Side-chain changes in a minibinder designed against a bacterial diphosphokinase

The starting design is an 81-residue minibinder that lays a five-stranded sheet against a mostly loop-built surface of bacterial 2-amino-4-hydroxy-6-hydroxymethyldihydropteridine diphosphokinase. Every structure and outcome here is computed, and nothing has been measured.

Target sequence: MAIAHIGLGANLGERAETIQAAIAAMRAHPAITVQKVSSLYETEPLEYPDQGWFLNGVAEIETSLAPEALLDVLLDIEHSLHRERTIRFGPRTIDLDLLLLDNQTITTGRLQVPHLRLHARAFVLIPLGEIAPDALHPVFQKTAAELYDHLDRPTIVRRFEGALAVL

Starting design: MKLKILEFSRIDNIVFVALENTDDDEPSYYEMYLKIEEDGDLKLDKGVKSTPYGYYPFSPNDPDWEAIKKLVKKYLEELEQ

Co-folded model of the target and the binder:
Amino acid sequence: MAIAHIGLGANLGERAETIQAAIAAMRAHPAITVQKVSSLYETEPLEYPDQGWFLNGVAEIETSLAPEALLDVLLDIEHSLHRERTIRFGPRTIDLDLLLLDNQTITTGRLQVPHLRLHARAFVLIPLGEIAPDALHPVFQKTAAELYDHLDRPTIVRRFEGALAVL
Amino acid sequence: MKLKILEFSRIDNIVFVALENTDDDEPSYYEMYLKIEEDGDLKLDKGVKSTPYGYYPFSPNDPDWEAIKKLVKKYLEELEQ
């Protein structure tokens, strides 16, 4: 059994409901136990200014899946929630990113753990630090809070206060 | 070869860098962790290379490695000024 941290992101349609559906899909998987889900946070889009704001969070899961099998499950959930094709670099309905898998480092063509940009993204670091304050980035050997403190001009991240479904 | 740094982070002696090479024949995209040695040289910790043909673990045998090192060393020097 291993502990993984999964980045959750949505900026299209019913953002909170899409994130909730992804969490429910993970809970339904027999080899996954969802242990914690962070608060959700709003962030301004950086690359596509005509999009709505992103909604981001982090889930902590326990799993018996091997790392590439876990990736396949996450991709299957993304695919099941993306029924319509979008433009190549446009908005996606849901992003599920494998951020951490215990203290492992994995670098293959298919899978990079820790997520290669985790350390540079306030919208990941804030929710990760909320639910896993003691987890270390295995390359930098820093907590999410310490990594956040190294950011130069971090993107504004605000707690989402909209009407909520139970996460 | 047209190497360009897209993202750069440094914490202690560890560097993360994302780069692109916009050569029209074989465009490549790189993401890697580097370690700054005591003598100032850069060593590859781990990385990936993306090409039109796939995603691959980056190797220090890659013909672009020396050019990447040179660009990142120059970038580090400019940041300290």
């Amino acid at each position: 059994m291993a502990i993984a941290h999964i980045g959750l992101g949505a900026n299209l349609g019913e953002r909170a409901e899409t994130i909730q559906a992804a969490i429910a899909a993970m809970r339904a998987h027999p080899a996954i136990t969802v242990q914690k889900v962070s608060s959700l946070y709003e962030t301004e889009p950086l690359e596509y200014p005509d999009q709505g704001w992103f909604l981001n969070g982090v889930a902590e899961i326990e799993t018996s899946l091997a790392p590439e099998a876990l990736l396949d499950v996450l991709l299957d959930i993304e695919h099941s929630l993306h029924r319509e094709r979008t433009i190549r670099f446009g908005p996606r309905t849901i992003d599920l990113d494998l951020l951490l898998l215990d203290n492992q480092t994995i670098t293959t063509g298919r899978l990079q753990v820790p997520h290669l940009r985790l350390h540079a993204r306030a919208f990941v670091l804030i929710p990760l630090g909320e639910i896993a304050p003691d987890a270390l980035h295995p390359v930098f050997q820093k907590t999410a809070a310490e990594l956040y403190d190294h950011l130069d001009r971090p993107t504004i991240v605000r707690r989402f206060e909209g009407a909520l479904a139970v996460l | 070869m047209k190497l360009k740094i897209l993202e750069f982070s440094r914490i202690d002696n560890i560097v993360f860098v994302a780069l692109e090479n916009t050569d029209d024949d074989e465009p490549s995209y790189y993401e890697m962790y580097l370690k700054i040695e005591e003598d100032g040289d850069l060593k590859l910790d781990k990385g990936v290379k993306s090409t039109p043909y796939g995603y691959y673990p980056f190797s220090p045998n890659d013909p672009d490695w020396e050019a990447i090192k040179k660009l990142v060393k120059k970038y580090l020097e400019e940041l300290e000024q």

Residues numbered above 100 belong to the target, and all others to the binder. Binder I11, I14, F16 and Y33 cover a largely nonpolar patch that includes target L116, H119, V139 and F140. Binder E7 and E31 form salt bridges with R117, and D12 forms one with K142. Strands 4 and 5 rest against the target loop from T107 to Q112. Each trial modifies the best design so far, called the incumbent, and is compared with it.

Trial 1 makes Y33I, and we would expect binding to be weaker than the incumbent's. The tyrosine on strand 3 lies against target L116, H137, V139 and F140, whereas isoleucine loses H137 and only grazes the patch. In this setting, the shorter, branched side chain seems a poor substitute for the ring.

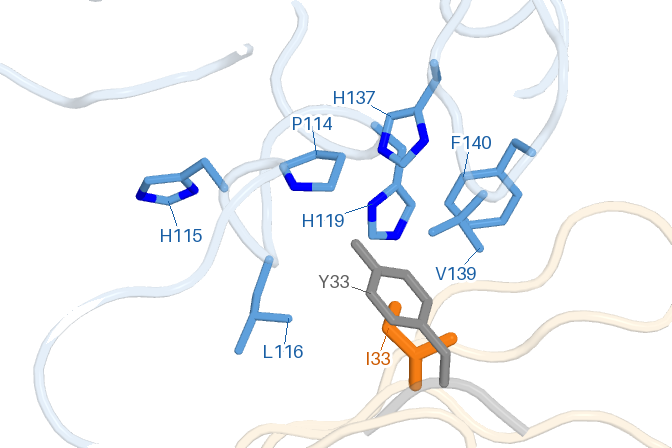
Y33I near target L116, H137, V139 and F140, with the old side chain gray, the new one orange and target residues blue. Throughout, dashed lines are the polar contacts of just the one model drawn; some don't hold up in repeat predictions, and the text doesn't count them.

Trial 2 makes F16Y+Y33K, which on this prediction would make binding far weaker. Both original rings contact target L116, and the variant has no reliable pose. Bringing a hydroxyl and a positive charge to a nonpolar patch may be costly, but the two effects cannot be separated.

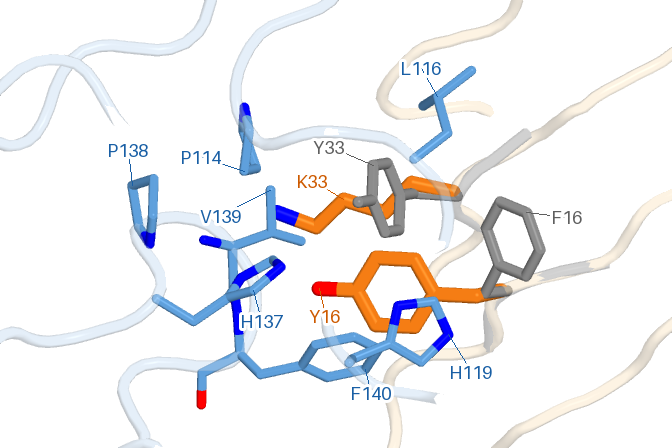
F16Y+Y33K laid onto the earlier design's pose, near target L116, H119, H137 and F140.

Trial 3 makes K46M, and the variant's affinity is estimated to be higher than the incumbent's. The lysine on strand 4 touches target T107, while methionine settles against T105, P114 and L116. A flexible, uncharged chain plausibly suits the proline and leucine better. Binder Y33 also gains hydrogen bonds to H119 and the L116 backbone, although I14 loses V139. K46M is carried forward.

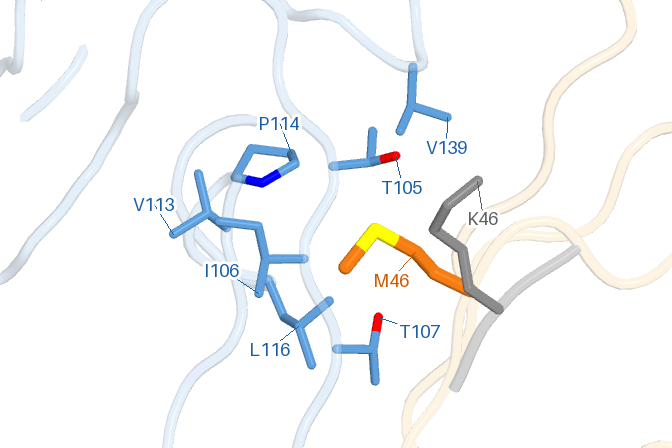
K46M beside target T105, T107, P114 and L116.

Trial 4 makes F16M, for which we would expect weaker binding than the incumbent's. On strand 2, phenylalanine meets target L116, R117 and H119, and methionine keeps only R117 and H119. Other contacts shift both ways, with binder V48 also losing L116. A broad, rigid ring probably fills this space better than a thin chain.

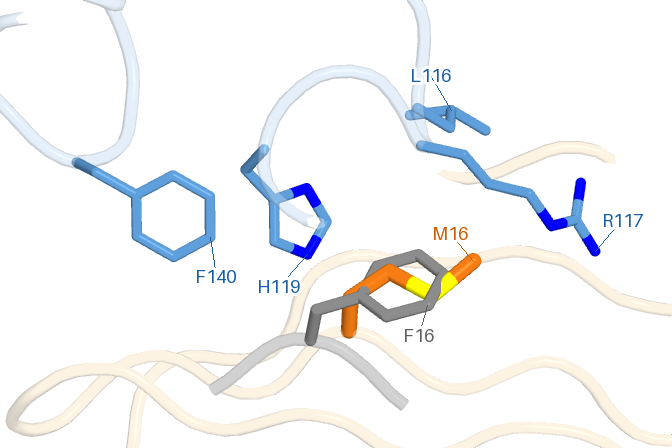
F16M among target L116, R117, H119 and F140.

Trial 5 makes I11N+E31M, which is predicted to weaken binding greatly. In the incumbent, I11 on strand 1 sits against target F140, K142 and H150, and E31 on strand 3 pairs with R117. The variant cannot be placed with confidence. Either the smaller, polar asparagine or the missing negative charge could be responsible.

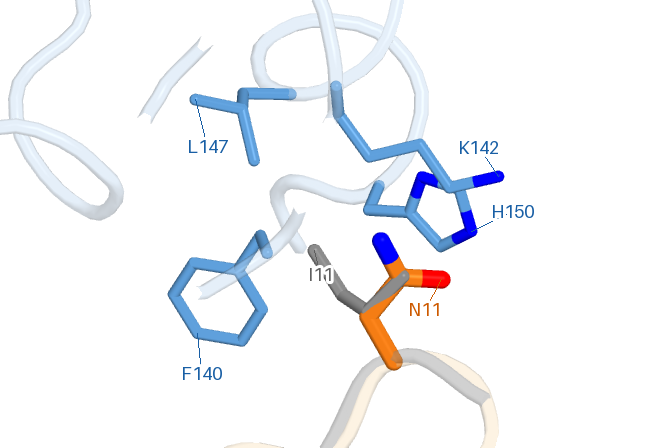
I11N laid onto the earlier design's pose, near target F140, K142, L147 and H150.

Trial 6 makes F16W+D23Q, and affinity is estimated to exceed the incumbent's. Tryptophan keeps the contacts with target R117 and H119 and adds a hydrogen bond to the L116 backbone, which its ring NH can donate and phenylalanine cannot. Binder M46 loses L116. Position 23 makes no lasting target contact in either form, so F16W is the likelier cause, though it is not tested alone. Both changes are kept.

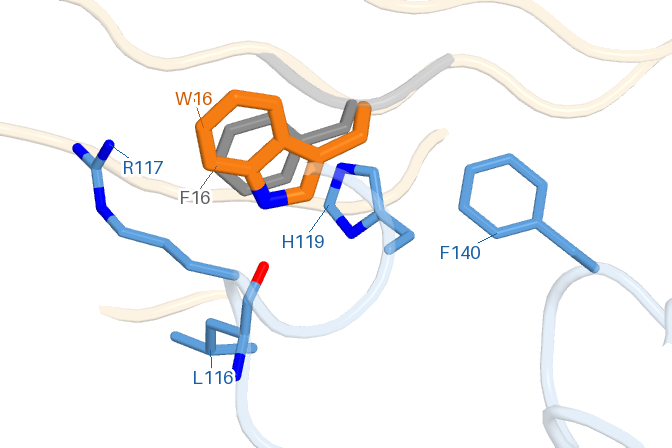
F16W beside target L116, R117, H119 and F140.

Trial 7 makes E7Q+Y33W, and we would expect binding far weaker than the incumbent's. No dependable pose emerges. Glutamine removes the charge that pairs E7, on strand 1, with target R117. Tryptophan adds bulk and lacks the hydroxyl of Y33, a residue that here hydrogen-bonds to H119, H137 and the L116 backbone. Either change could upset the fit.

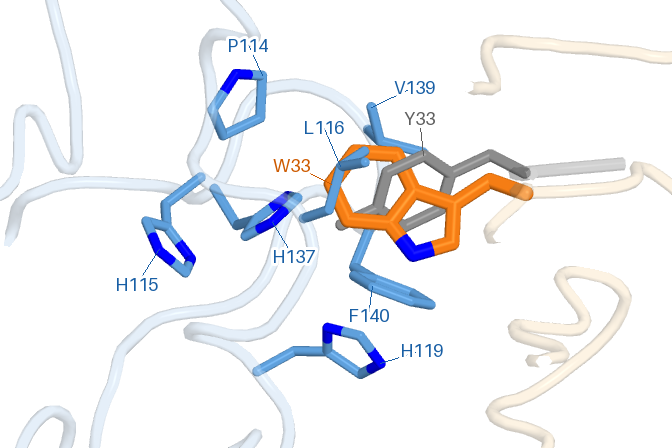
Y33W with target L116, H119, H137, V139 and F140.

Trial 8 makes E31I, which on this prediction would make binding much weaker. Glutamate touches target L116 and forms a salt bridge with R117. Isoleucine contacts L116, R117 and H119, but the bridge is gone and the binder adopts a different pose. This single change suggests that the acid helps position the binder in a way that nonpolar contact does not replace.

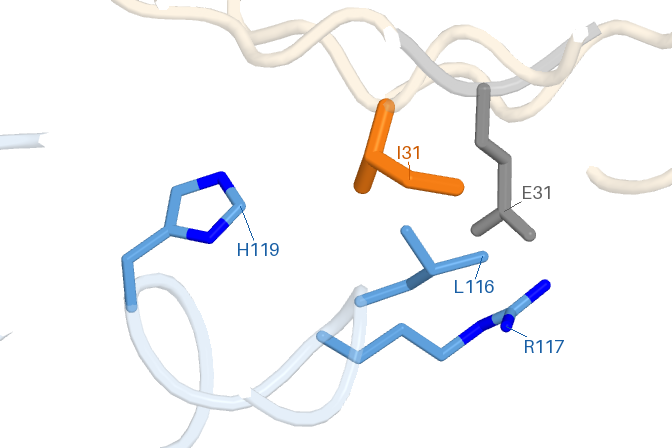
E31I beside target L116, R117 and H119.

Trial 9 makes S9T+I14V+A18D+D45L, and the estimated affinity is higher than the incumbent's. On strand 1, threonine's extra methyl turns a glancing contact with target H119 into a firm one. On strand 2, V14 retains F140, which binder W16 now also reaches. D18 forms a salt bridge with R117, which alanine only brushed. Position 45 stays marginal to V139. Closer packing and the added acid are both plausible contributors, but no change is isolated. All four are carried forward.

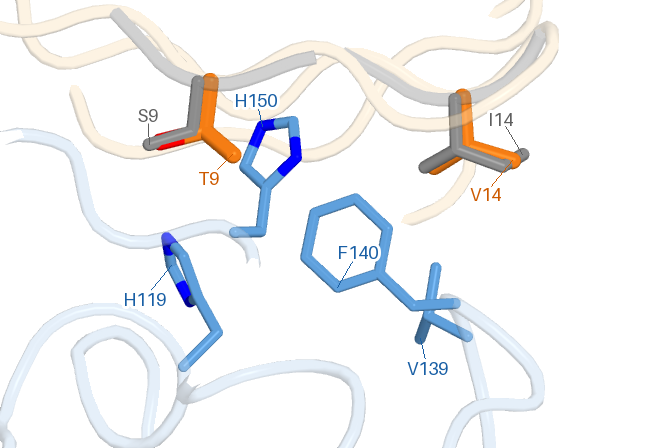
S9T and I14V near target H119, V139, F140 and H150.

Trial 10 makes R10K+I11Q+V14I+E31D, for which binding is expected to be far weaker than the incumbent's. The contacts do little to explain this. Q11 and I14 keep their target neighbors, D31 still pairs with R117, K10 gains a backbone hydrogen bond to H150, and binder Y55 loses Q112. A polar amide against F140 or the shorter reach of aspartate might be at fault.

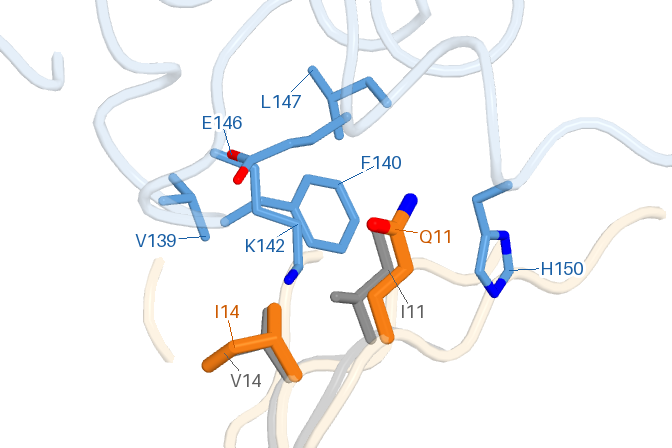
I11Q and V14I near target F140, K142, L147 and H150.

Trial 11 makes P57V, which is predicted to leave binding about the same. On strand 5, valine rests against target T107 and T108 as proline does, and binder Y55 gains a hydrogen bond to Q112. Either small nonpolar residue appears adequate, and the incumbent stays.

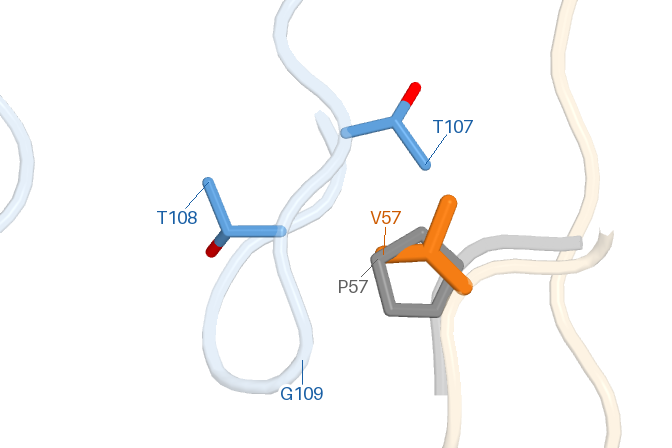
P57V beside target T107, T108 and G109.

Trial 12 makes E7F+I11Y, and affinity is estimated to be far below the incumbent's. F7 loses the salt bridge and hardly reaches target R117. Y11 keeps the isoleucine's neighbors, adds L147 and hydrogen-bonds to the E146 backbone, while binder Y55 loses Q112. The added contacts do not rescue the pair, and the cost could lie in the lost acid, the bulky rings or both.

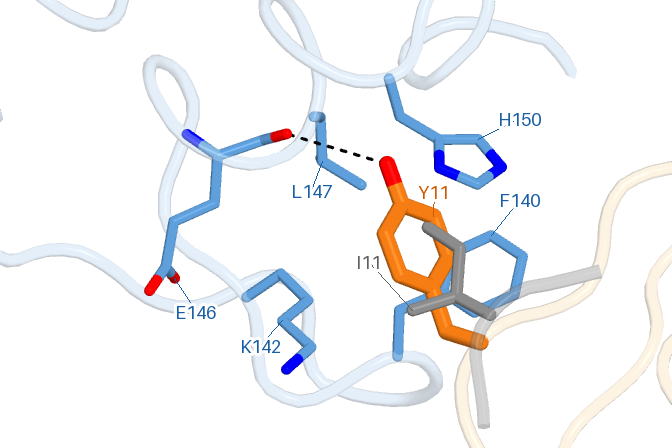
I11Y among target F140, K142, E146, L147 and H150.

Trial 13 makes L71V, and we would expect binding on par with the incumbent's. This helix position has no steady target contact with either side chain, consistent with the neutral result. The change is not kept.

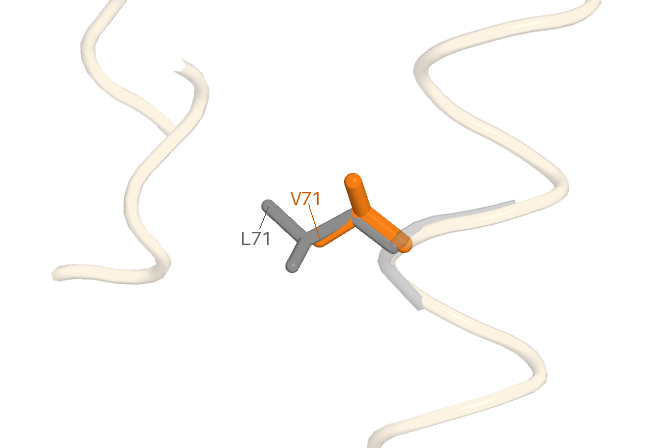
L71V, with no target residue close enough to be drawn.

Trial 14 makes R10A+Y29F+Y33A+Y55L, which on this prediction would make little difference to binding. Positions 10 and 29 contribute little direct contact, and L55 only skims target G109 and Q112. A33 gives up the tyrosine's hydrogen bonds and nearly all its packing, and the bridge from binder E7 to R117 also goes. However, binder W16 leaves R117 for L116 and H137, and T9 reaches F140. This rearrangement may cover the vacated patch, an option unavailable in trial 1, which lacked the tryptophan. The incumbent is retained.

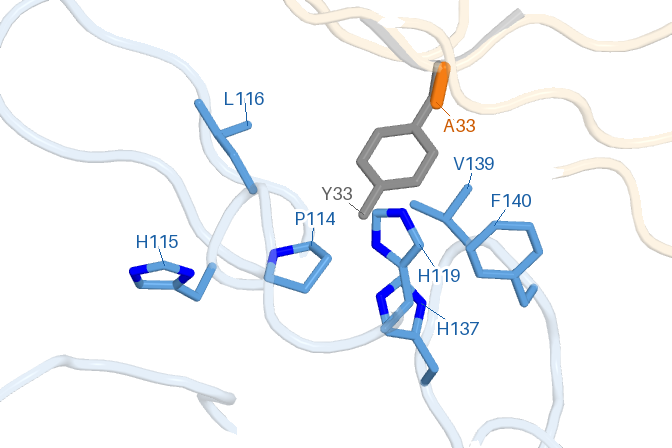
Y33A near target L116, H119, H137, V139 and F140.

Trial 15 makes R10V, and the estimated affinity is close to the incumbent's. The arginine on strand 1 only brushes target H150, so valine gives up little by losing that contact. The incumbent again stands.

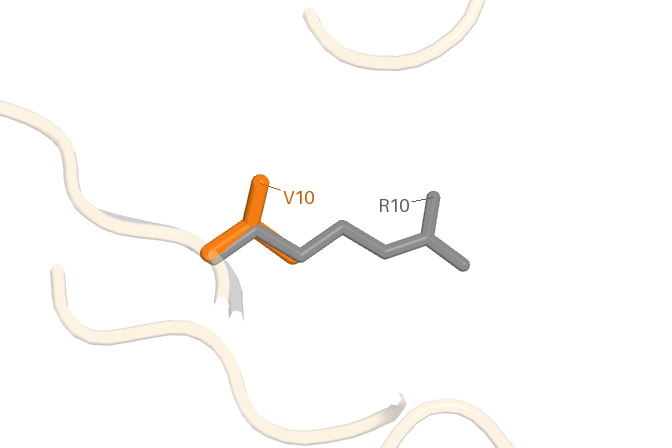
R10V, with no target residue near enough to be shown.

The best design overall is that of trial 9, carrying S9T+I14V+F16W+A18D+D23Q+D45L+K46M. It has a confidently modelled interface and is predicted to bind far more strongly than the start.

Final design: MKLKILEFTRIDNVVWVDLENTQDDEPSYYEMYLKIEEDGDLKLLMGVKSTPYGYYPFSPNDPDWEAIKKLVKKYLEELEQ

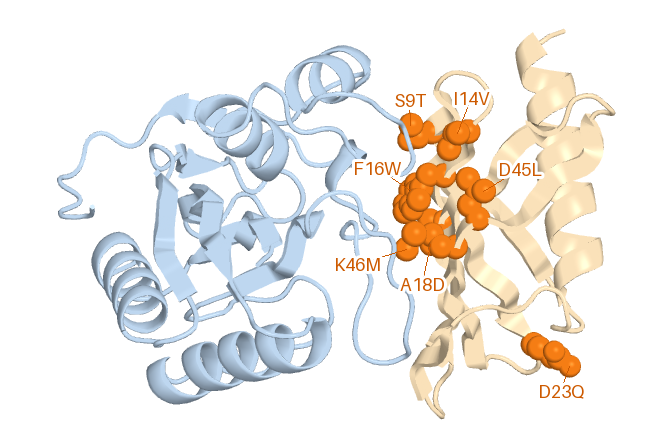
The final complex, with the target pale blue, the binder pale orange and side chains that differ from the start as orange spheres.

The predictions favor a binder that covers the target patch at L116, H119 and F140 and surrounds R117 with acids. Among the acids at binder positions 7, 18 and 31, the evidence is clearest for E31, while the E7 bridge can be lost in at least one setting. Position 16 favors a large ring, with tryptophan able to hydrogen-bond to the L116 backbone, and position 46 favors methionine over lysine against T105 and P114. Small side chains, T9 and V14, fit alongside. Isoleucine is the safest choice at 11, although its replacements are tested only in combination. Tyrosine serves well at 33, and alanine is tolerated there in a variant where W16 takes over some of its contacts. Positions 10, 57 and 71 accept valine without predicted gain. The predictions argue against a nonpolar residue at 31, methionine at 16 and, less certainly, added charge or bulk at 33.